Client: The target is a pyridoxamine 5'-phosphate oxidase family protein from Streptomyces: MALTREERETFLKEPHIAAFAVDAGAGRAPLTVPIWYQYEPDGTVWILIQADSRKNQLLSAAGRFSLMVDRLEPTIRYVSVEGPVLDTTPATREQLHEISARYLPADKVDGYVDFSWKEHGSQVIVRMRPERWLSSDLGTV

The starting minibinder is: SKMSLDAFKRLLYIALGDKSKEVSEETAREAVEALRADDFATLVRKLSPFFKSPREILNYFTPFAN

Folding the sequences together gives this model.
Amino acid sequence: MALTREERETFLKEPHIAAFAVDAGAGRAPLTVPIWYQYEPDGTVWILIQADSRKNQLLSAAGRFSLMVDRLEPTIRYVSVEGPVLDTTPATREQLHEISARYLPADKVDGYVDFSWKEHGSQVIVRMRPERWLSSDLGTV
Amino acid sequence: SKMSLDAFKRLLYIALGDKSKEVSEETAREAVEALRADDFATLVRKLSPFFKSPREILNYFTPFAN
């Protein structure tokens, strides 16, 4: 059964690891990989990626992407969103901290953020406004 | 981007603390190769003995996938 608007938005606010998908062009299937994301109160989604990544190259060409999140307990559920990229901006250390704290245990966040901020090249925030939704709750197995 | 083996070992230490010493050089080398290739199935399989769950592995390493 499809989720209500409140249910699908509440589900996205939880820190699920998403399946990220972006068009890869040239007769290739979409690039599909796990990703961290944030869902903001204003209804936008953002991801944090390295500026020189394959993901960012494909995003720049495609101008849109999708995310799907799921769970198996207490019931089987998924939410999928897709939409256009609104902007790509340099990541701040505060944004890196925010998304890291969303997914990692509290006692690991500072060490992880310091590692990520110091050890890798430029990181960017890519924002998207969901324009199409798919969702279902499939009950228990 | 391409994470070096040394950076990968530092990330293992951040995630696991002293338990990272249990990860052999060979396992670390195989895991970082899997990460560089976006081969999350192999990454999870190689690291699963050291982490509580596949989700924990993906949480630490997904941001560094290409």

Consultant: All structures and binding changes here are a computational model's predictions, not experimental observations.

Client: What does Ile14Val do to the binder?

Consultant: Predicted affinity stays about level. Ile14, in the binder's first helix, rests against the target's Gly111, Tyr112 and Phe115, and its backbone hydrogen-bonds to Lys108. Valine, one carbon smaller, keeps everything except the Phe115 contact, which seems dispensable from this position. The starting design remains the parent, the best design so far.

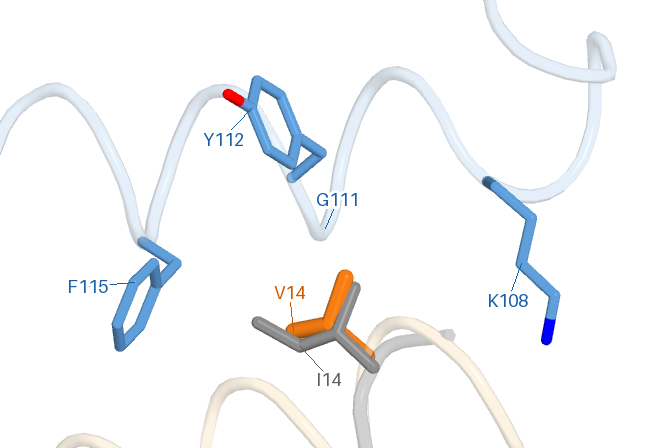
Ile14Val is shown with target residues Lys108, Gly111, Tyr112 and Phe115, the old side chain in gray, the new one in orange and the target's residues in blue. The close-ups each come from a single predicted structure, whose polar contacts are dashed; the discussion ignores those that don't recur across predictions.

Client: And Ile14Met at the same position?

Consultant: That variant is less likely to bind, by the model, and is dropped. It has no reliable placement on the target, so its contacts cannot be read. Since valine is tolerated, this spot may prefer a compact, beta-branched side chain to a long, flexible one.

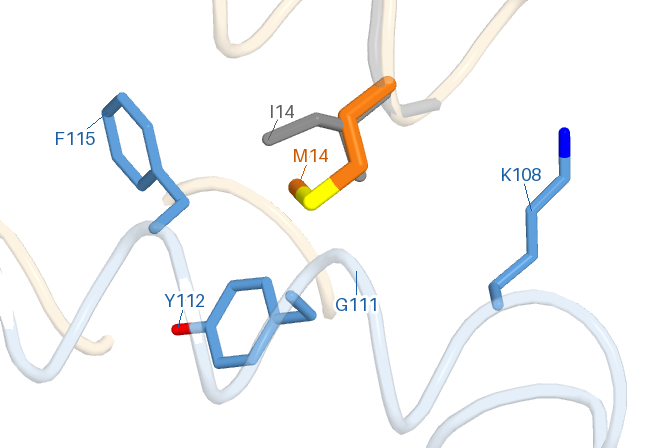
Ile14Met is shown near the target's Lys108, Gly111, Tyr112 and Phe115.

Client: How does Tyr60Gln fare?

Consultant: Computed binding goes down sharply, so the tyrosine stays. In the parent, this fifth-helix residue lies against the target's Leu104 and Lys108. With glutamine, the model finds no convincing complex. A broad ring can cover a leucine and the hydrocarbon stem of a lysine, which a small polar amide probably cannot.

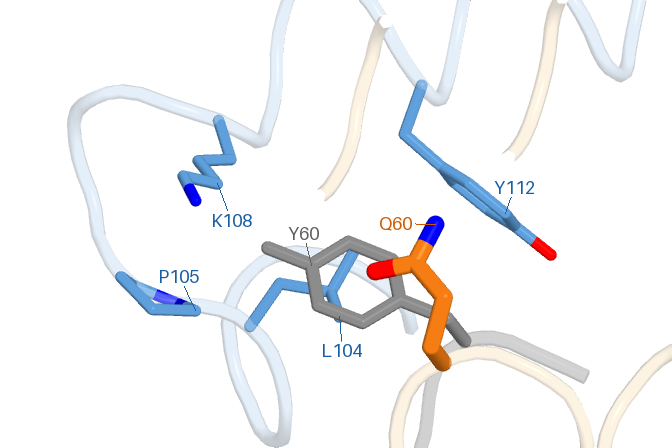
Tyr60Gln is shown with the target's Leu104, Pro105, Lys108 and Tyr112.

Client: What about Asp38Phe?

Consultant: The substitution is computed to be roughly neutral and is not kept. Asp38 sits in a binder loop and makes no lasting contact with the target. Phenylalanine reaches the target's Val33, and the binder's Asn66 picks up Ser53. An added hydrophobic contact does not necessarily improve a design.

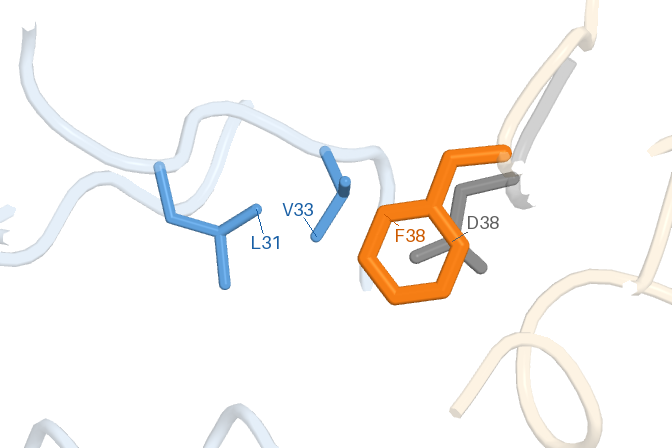
Asp38Phe is shown beside the target's Leu31 and Val33.

Client: What happens with Asn59Met?

Consultant: Predicted affinity hardly moves, and the parent stands. Asn59, in the fifth helix, hydrogen-bonds to the target's Trp36 through its side chain. Methionine bonds to Trp36 through its backbone instead and leans on Ile17 and Tyr103, while the binder's Tyr60 gains a backbone hydrogen bond to the target's Tyr112. The gains may simply offset the lost side-chain bond.

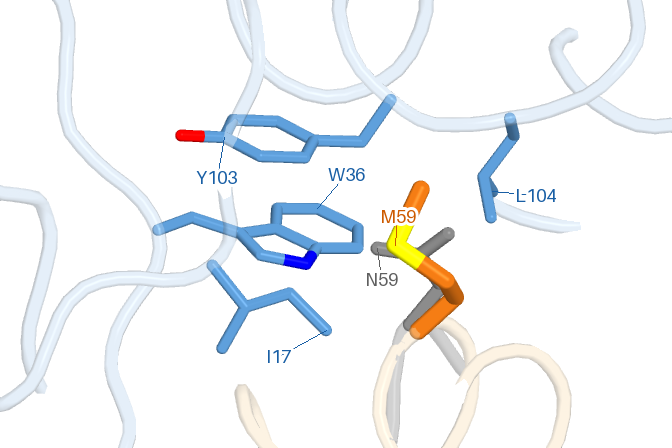
Asn59Met is shown among the target's Ile17, Trp36, Tyr103 and Leu104.

Client: How about Arg10Ser?

Consultant: By the model, it is about as likely to bind as the parent, which keeps its arginine. That first-helix residue touches the target's Phe115 and forms a salt bridge with Glu119. Serine retains only the Phe115 contact. The bridge apparently contributes little, as is common when water competes for both charges.

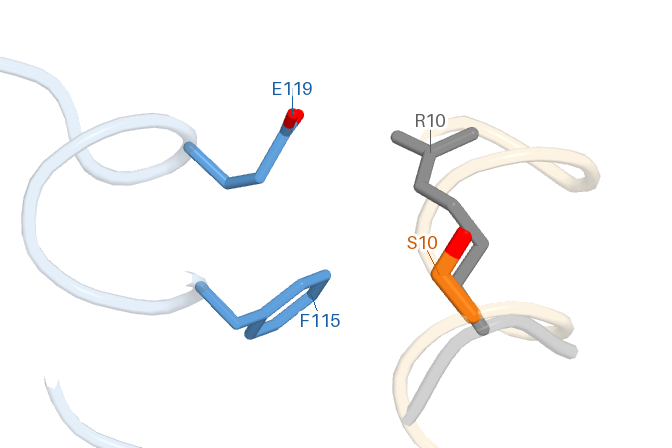
Arg10Ser is shown with the target's Phe115 and Glu119.

Client: What does Tyr60His give?

Consultant: Predicted affinity falls steeply, and the variant is set aside. No dependable bound arrangement emerges to compare with tyrosine's packing against the target's Leu104 and Lys108. Histidine is aromatic but smaller and more polar, so a ring alone seems insufficient.

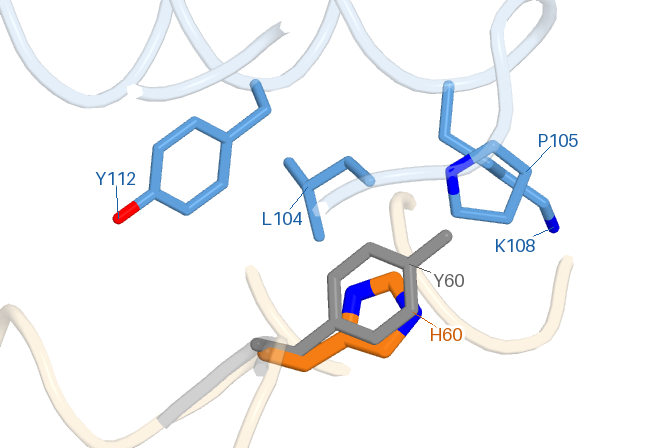
Tyr60His is shown near the target's Leu104, Pro105, Lys108 and Tyr112.

Client: And Tyr60Arg?

Consultant: It is computed to be strongly unfavorable, so Tyr60 remains. Again the model cannot settle on how the binder sits. Arginine would bring a positive charge near the target's Lys108, but repulsion would not explain the glutamine result. The likelier common cause for all three replacements is the loss of tyrosine's large, mostly nonpolar face.

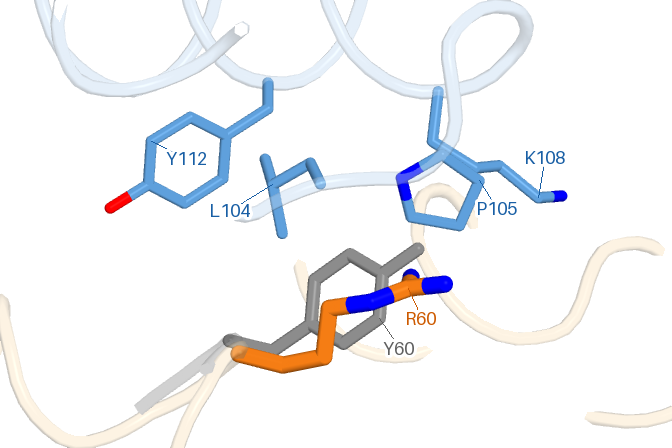
Tyr60Arg is shown alongside the target's Leu104, Pro105, Lys108 and Tyr112.

Client: What comes of Thr62Gln?

Consultant: Computed binding goes up, and this variant becomes the parent. Thr62, in the fifth helix, touches the target's Pro34. Glutamine contacts the next residue along that strand, Ile35, and the binder's Asn59 now also packs against the target's Trp36. The longer side chain may fit the strand better, and glutamine generally suits a helix better than threonine does.

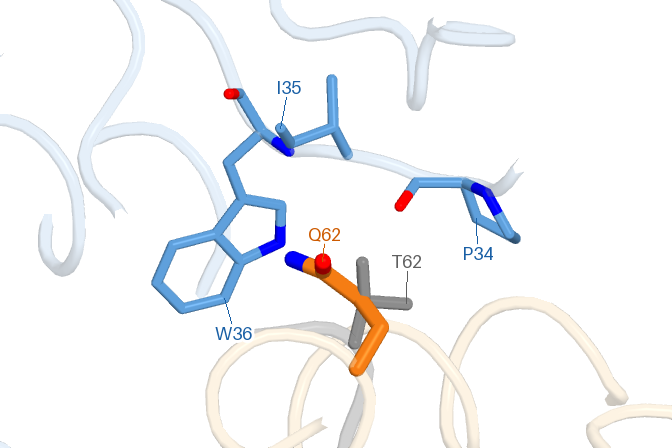
Thr62Gln is shown with the target's Pro34, Ile35 and Trp36.

Client: What does Arg55Leu do on that background?

Consultant: Predicted affinity is essentially unchanged, and the substitution is not carried forward. Arg55, also in the fifth helix, hydrogen-bonds to the backbone of the target's Pro15 and lies against Ile17, whereas leucine only grazes Ile17. The binder also loses Phe40's contact with the target's Pro34 and Asn59's hydrogen bond to the Tyr103 backbone. The contacts do not explain why these losses cost so little.

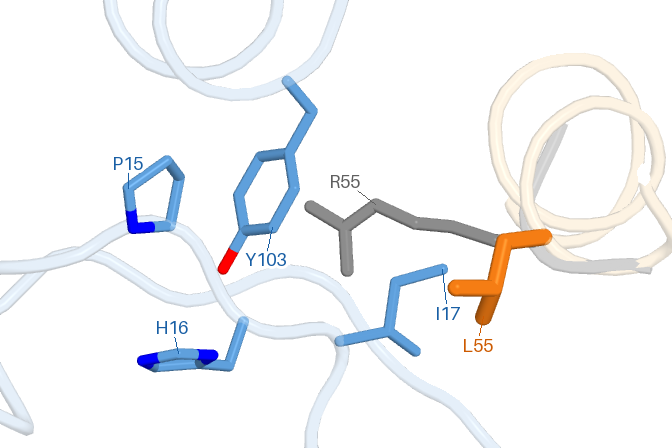
Arg55Leu is shown with the target's Pro15, His16, Ile17 and Tyr103.

Client: How does Ala15Ile turn out?

Consultant: It is more likely to bind, by the model, and joins Thr62Gln in the parent. Ala15, in the first helix, only brushes the target's Lys108. With isoleucine, the backbone hydrogen bond to Lys108 passes from binder position 14 to 15. The binder's Tyr60 gains a backbone bond to the target's Tyr112 and Gln62 reaches Pro34, while Arg10 loses Phe115 and Phe40 loses Pro34. Since the new bond at position 15 uses the backbone, the larger side chain may help indirectly, by adjusting how the helices sit.

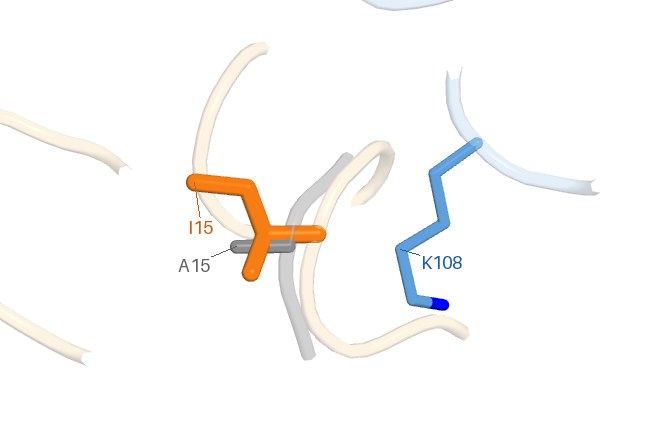
Ala15Ile is shown next to the target's Lys108.

Client: What about Pro63Met?

Consultant: Predicted affinity rises, making this variant the new parent. Pro63, in the fifth helix, touches only the target's Trp36. Methionine keeps that contact and extends to Leu96 and Tyr112, while the binder's Gln62 gains packing on Trp36 and Asn59 a backbone hydrogen bond to it. A flexible nonpolar side chain plausibly fills hydrophobic space that proline cannot reach. Removing proline also restores a backbone NH, which may steady the helix.

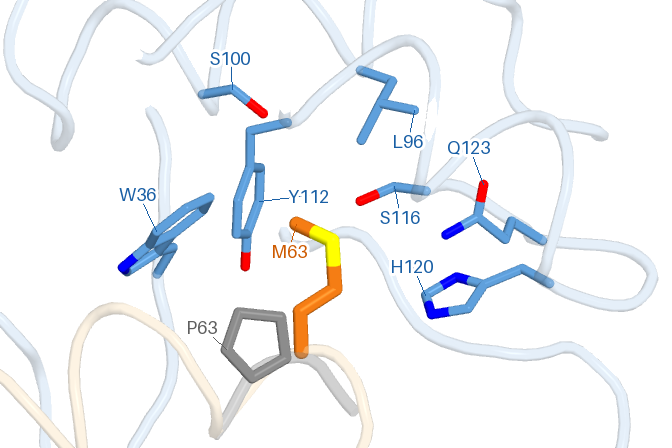
Pro63Met is shown among the target's Trp36, Leu96, Ser100, Tyr112, Ser116, His120 and Gln123.

Client: What is the effect of Asn66Asp?

Consultant: Computed binding holds about steady, so asparagine stays. The backbone of this C-terminal binder residue hydrogen-bonds to the target's Lys55. Aspartate preserves that bond, touches Ser53 and hydrogen-bonds to the Arg54 backbone. A negative charge looks well suited to these basic neighbors, but a mobile chain end may profit little from extra polar contacts.

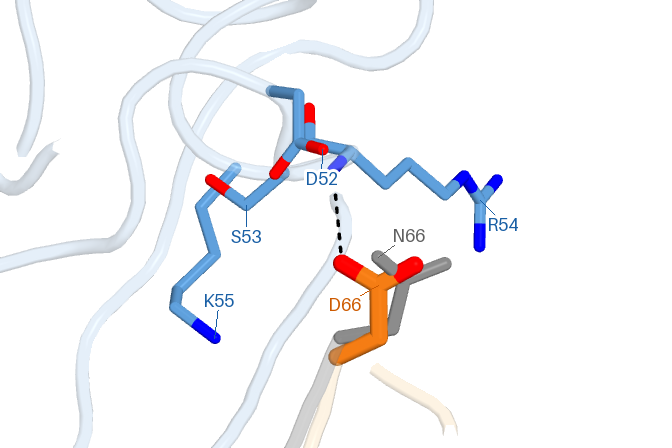
Asn66Asp is shown with the target's Asp52, Ser53, Arg54 and Lys55.

Client: And Leu11Phe?

Consultant: That substitution is computed to be unfavorable and is discarded. Leucine and phenylalanine both pack from the first helix against the target's Tyr112 and Phe115, so the differences lie elsewhere. The binder's Ile14 and Phe64 lose Tyr112, and Asn59 loses its backbone bond to Trp36, although Met63 gains the target's Leu48. The bulkier ring probably crowds its neighbors away from Tyr112.

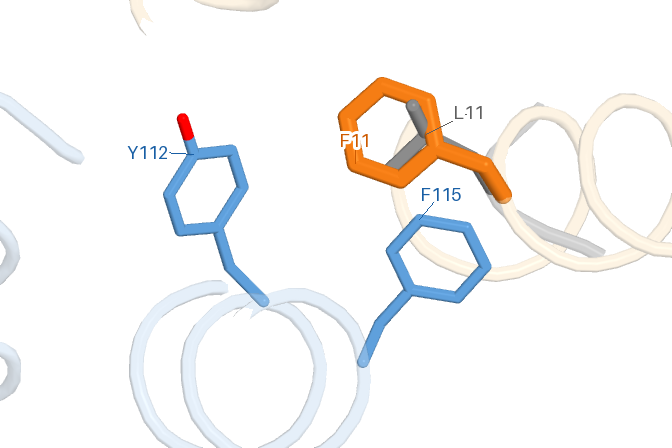
Leu11Phe is shown against the target's Tyr112 and Phe115.

Client: How does Phe64Val do?

Consultant: It is far less likely to bind, by the model, so the parent keeps Phe64. That ring, in the fifth helix, nestles among the target's Tyr112, Phe115, Ser116 and His120, whereas valine merely skims Gln50 and His120. The binder's Tyr60 also loses its packing and hydrogen bond with Tyr112, and Met63 loses the target's Leu96. Valine seems too small for this aromatic pocket, leaving the surrounding interface looser.

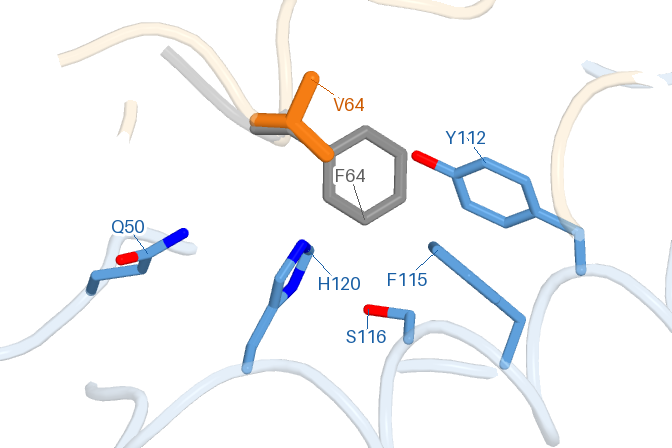
Phe64Val is shown with the target's Gln50, Tyr112, Phe115, Ser116 and His120.

Client: What does Ala65Val change?

Consultant: Predicted affinity stays much the same, and the parent is retained. Ala65, in the binder's terminal loop, has only a glancing contact with the target's Lys55. The valine variant hydrogen-bonds to that lysine through its backbone, but the larger side chain finds no packing partner, which may be why it adds little.

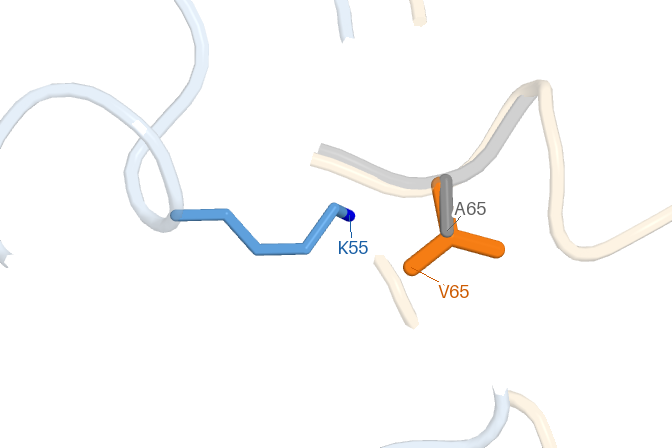
Ala65Val is shown beside the target's Lys55.

Client: Which design is best overall?

Consultant: Ala15Ile/Thr62Gln/Pro63Met, whose predicted affinity is far above that of the start and whose interface is modelled with confidence. Its sequence is: SKMSLDAFKRLLYIILGDKSKEVSEETAREAVEALRADDFATLVRKLSPFFKSPREILNYFQMFAN

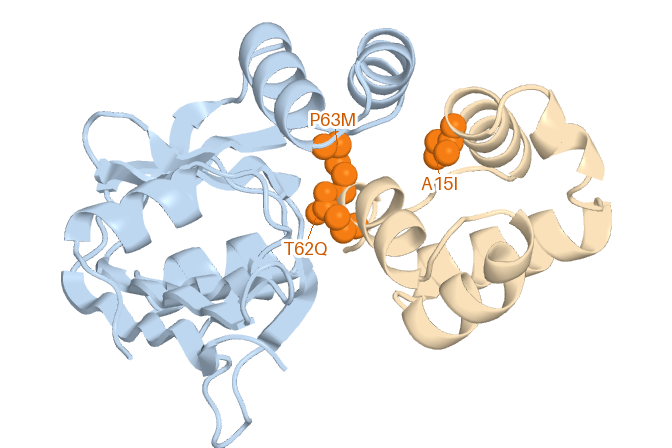
The whole final complex is shown with the target in pale blue, the binder in pale orange and the side chains that differ from the start as orange spheres.

Client: So what does this target want from a binder?

Consultant: The predictions favor closely fitted nonpolar packing around the target's Tyr112 and Phe115, extending to Trp36 and Leu96. On the binder, that means large aromatic residues at 60 and 64, with tyrosine covering the target's Leu104 and Tyr112 and phenylalanine filling the pocket by His120. They also favor methionine at 63, glutamine at 62 along the target's Ile35 and Trp36, and isoleucine at 15 near Lys108. In the first helix, leucine suits position 11, and isoleucine or valine suits 14.

The changes to avoid, by the model, are smaller or more polar replacements for Tyr60, shrinking Phe64, and placing phenylalanine at 11 or methionine at 14. Binder positions 10, 38, 55, 59, 65 and 66 each tolerate the one substitution tried, with no clear gain. Fit in the hydrophobic center appears to matter more than added contacts around it.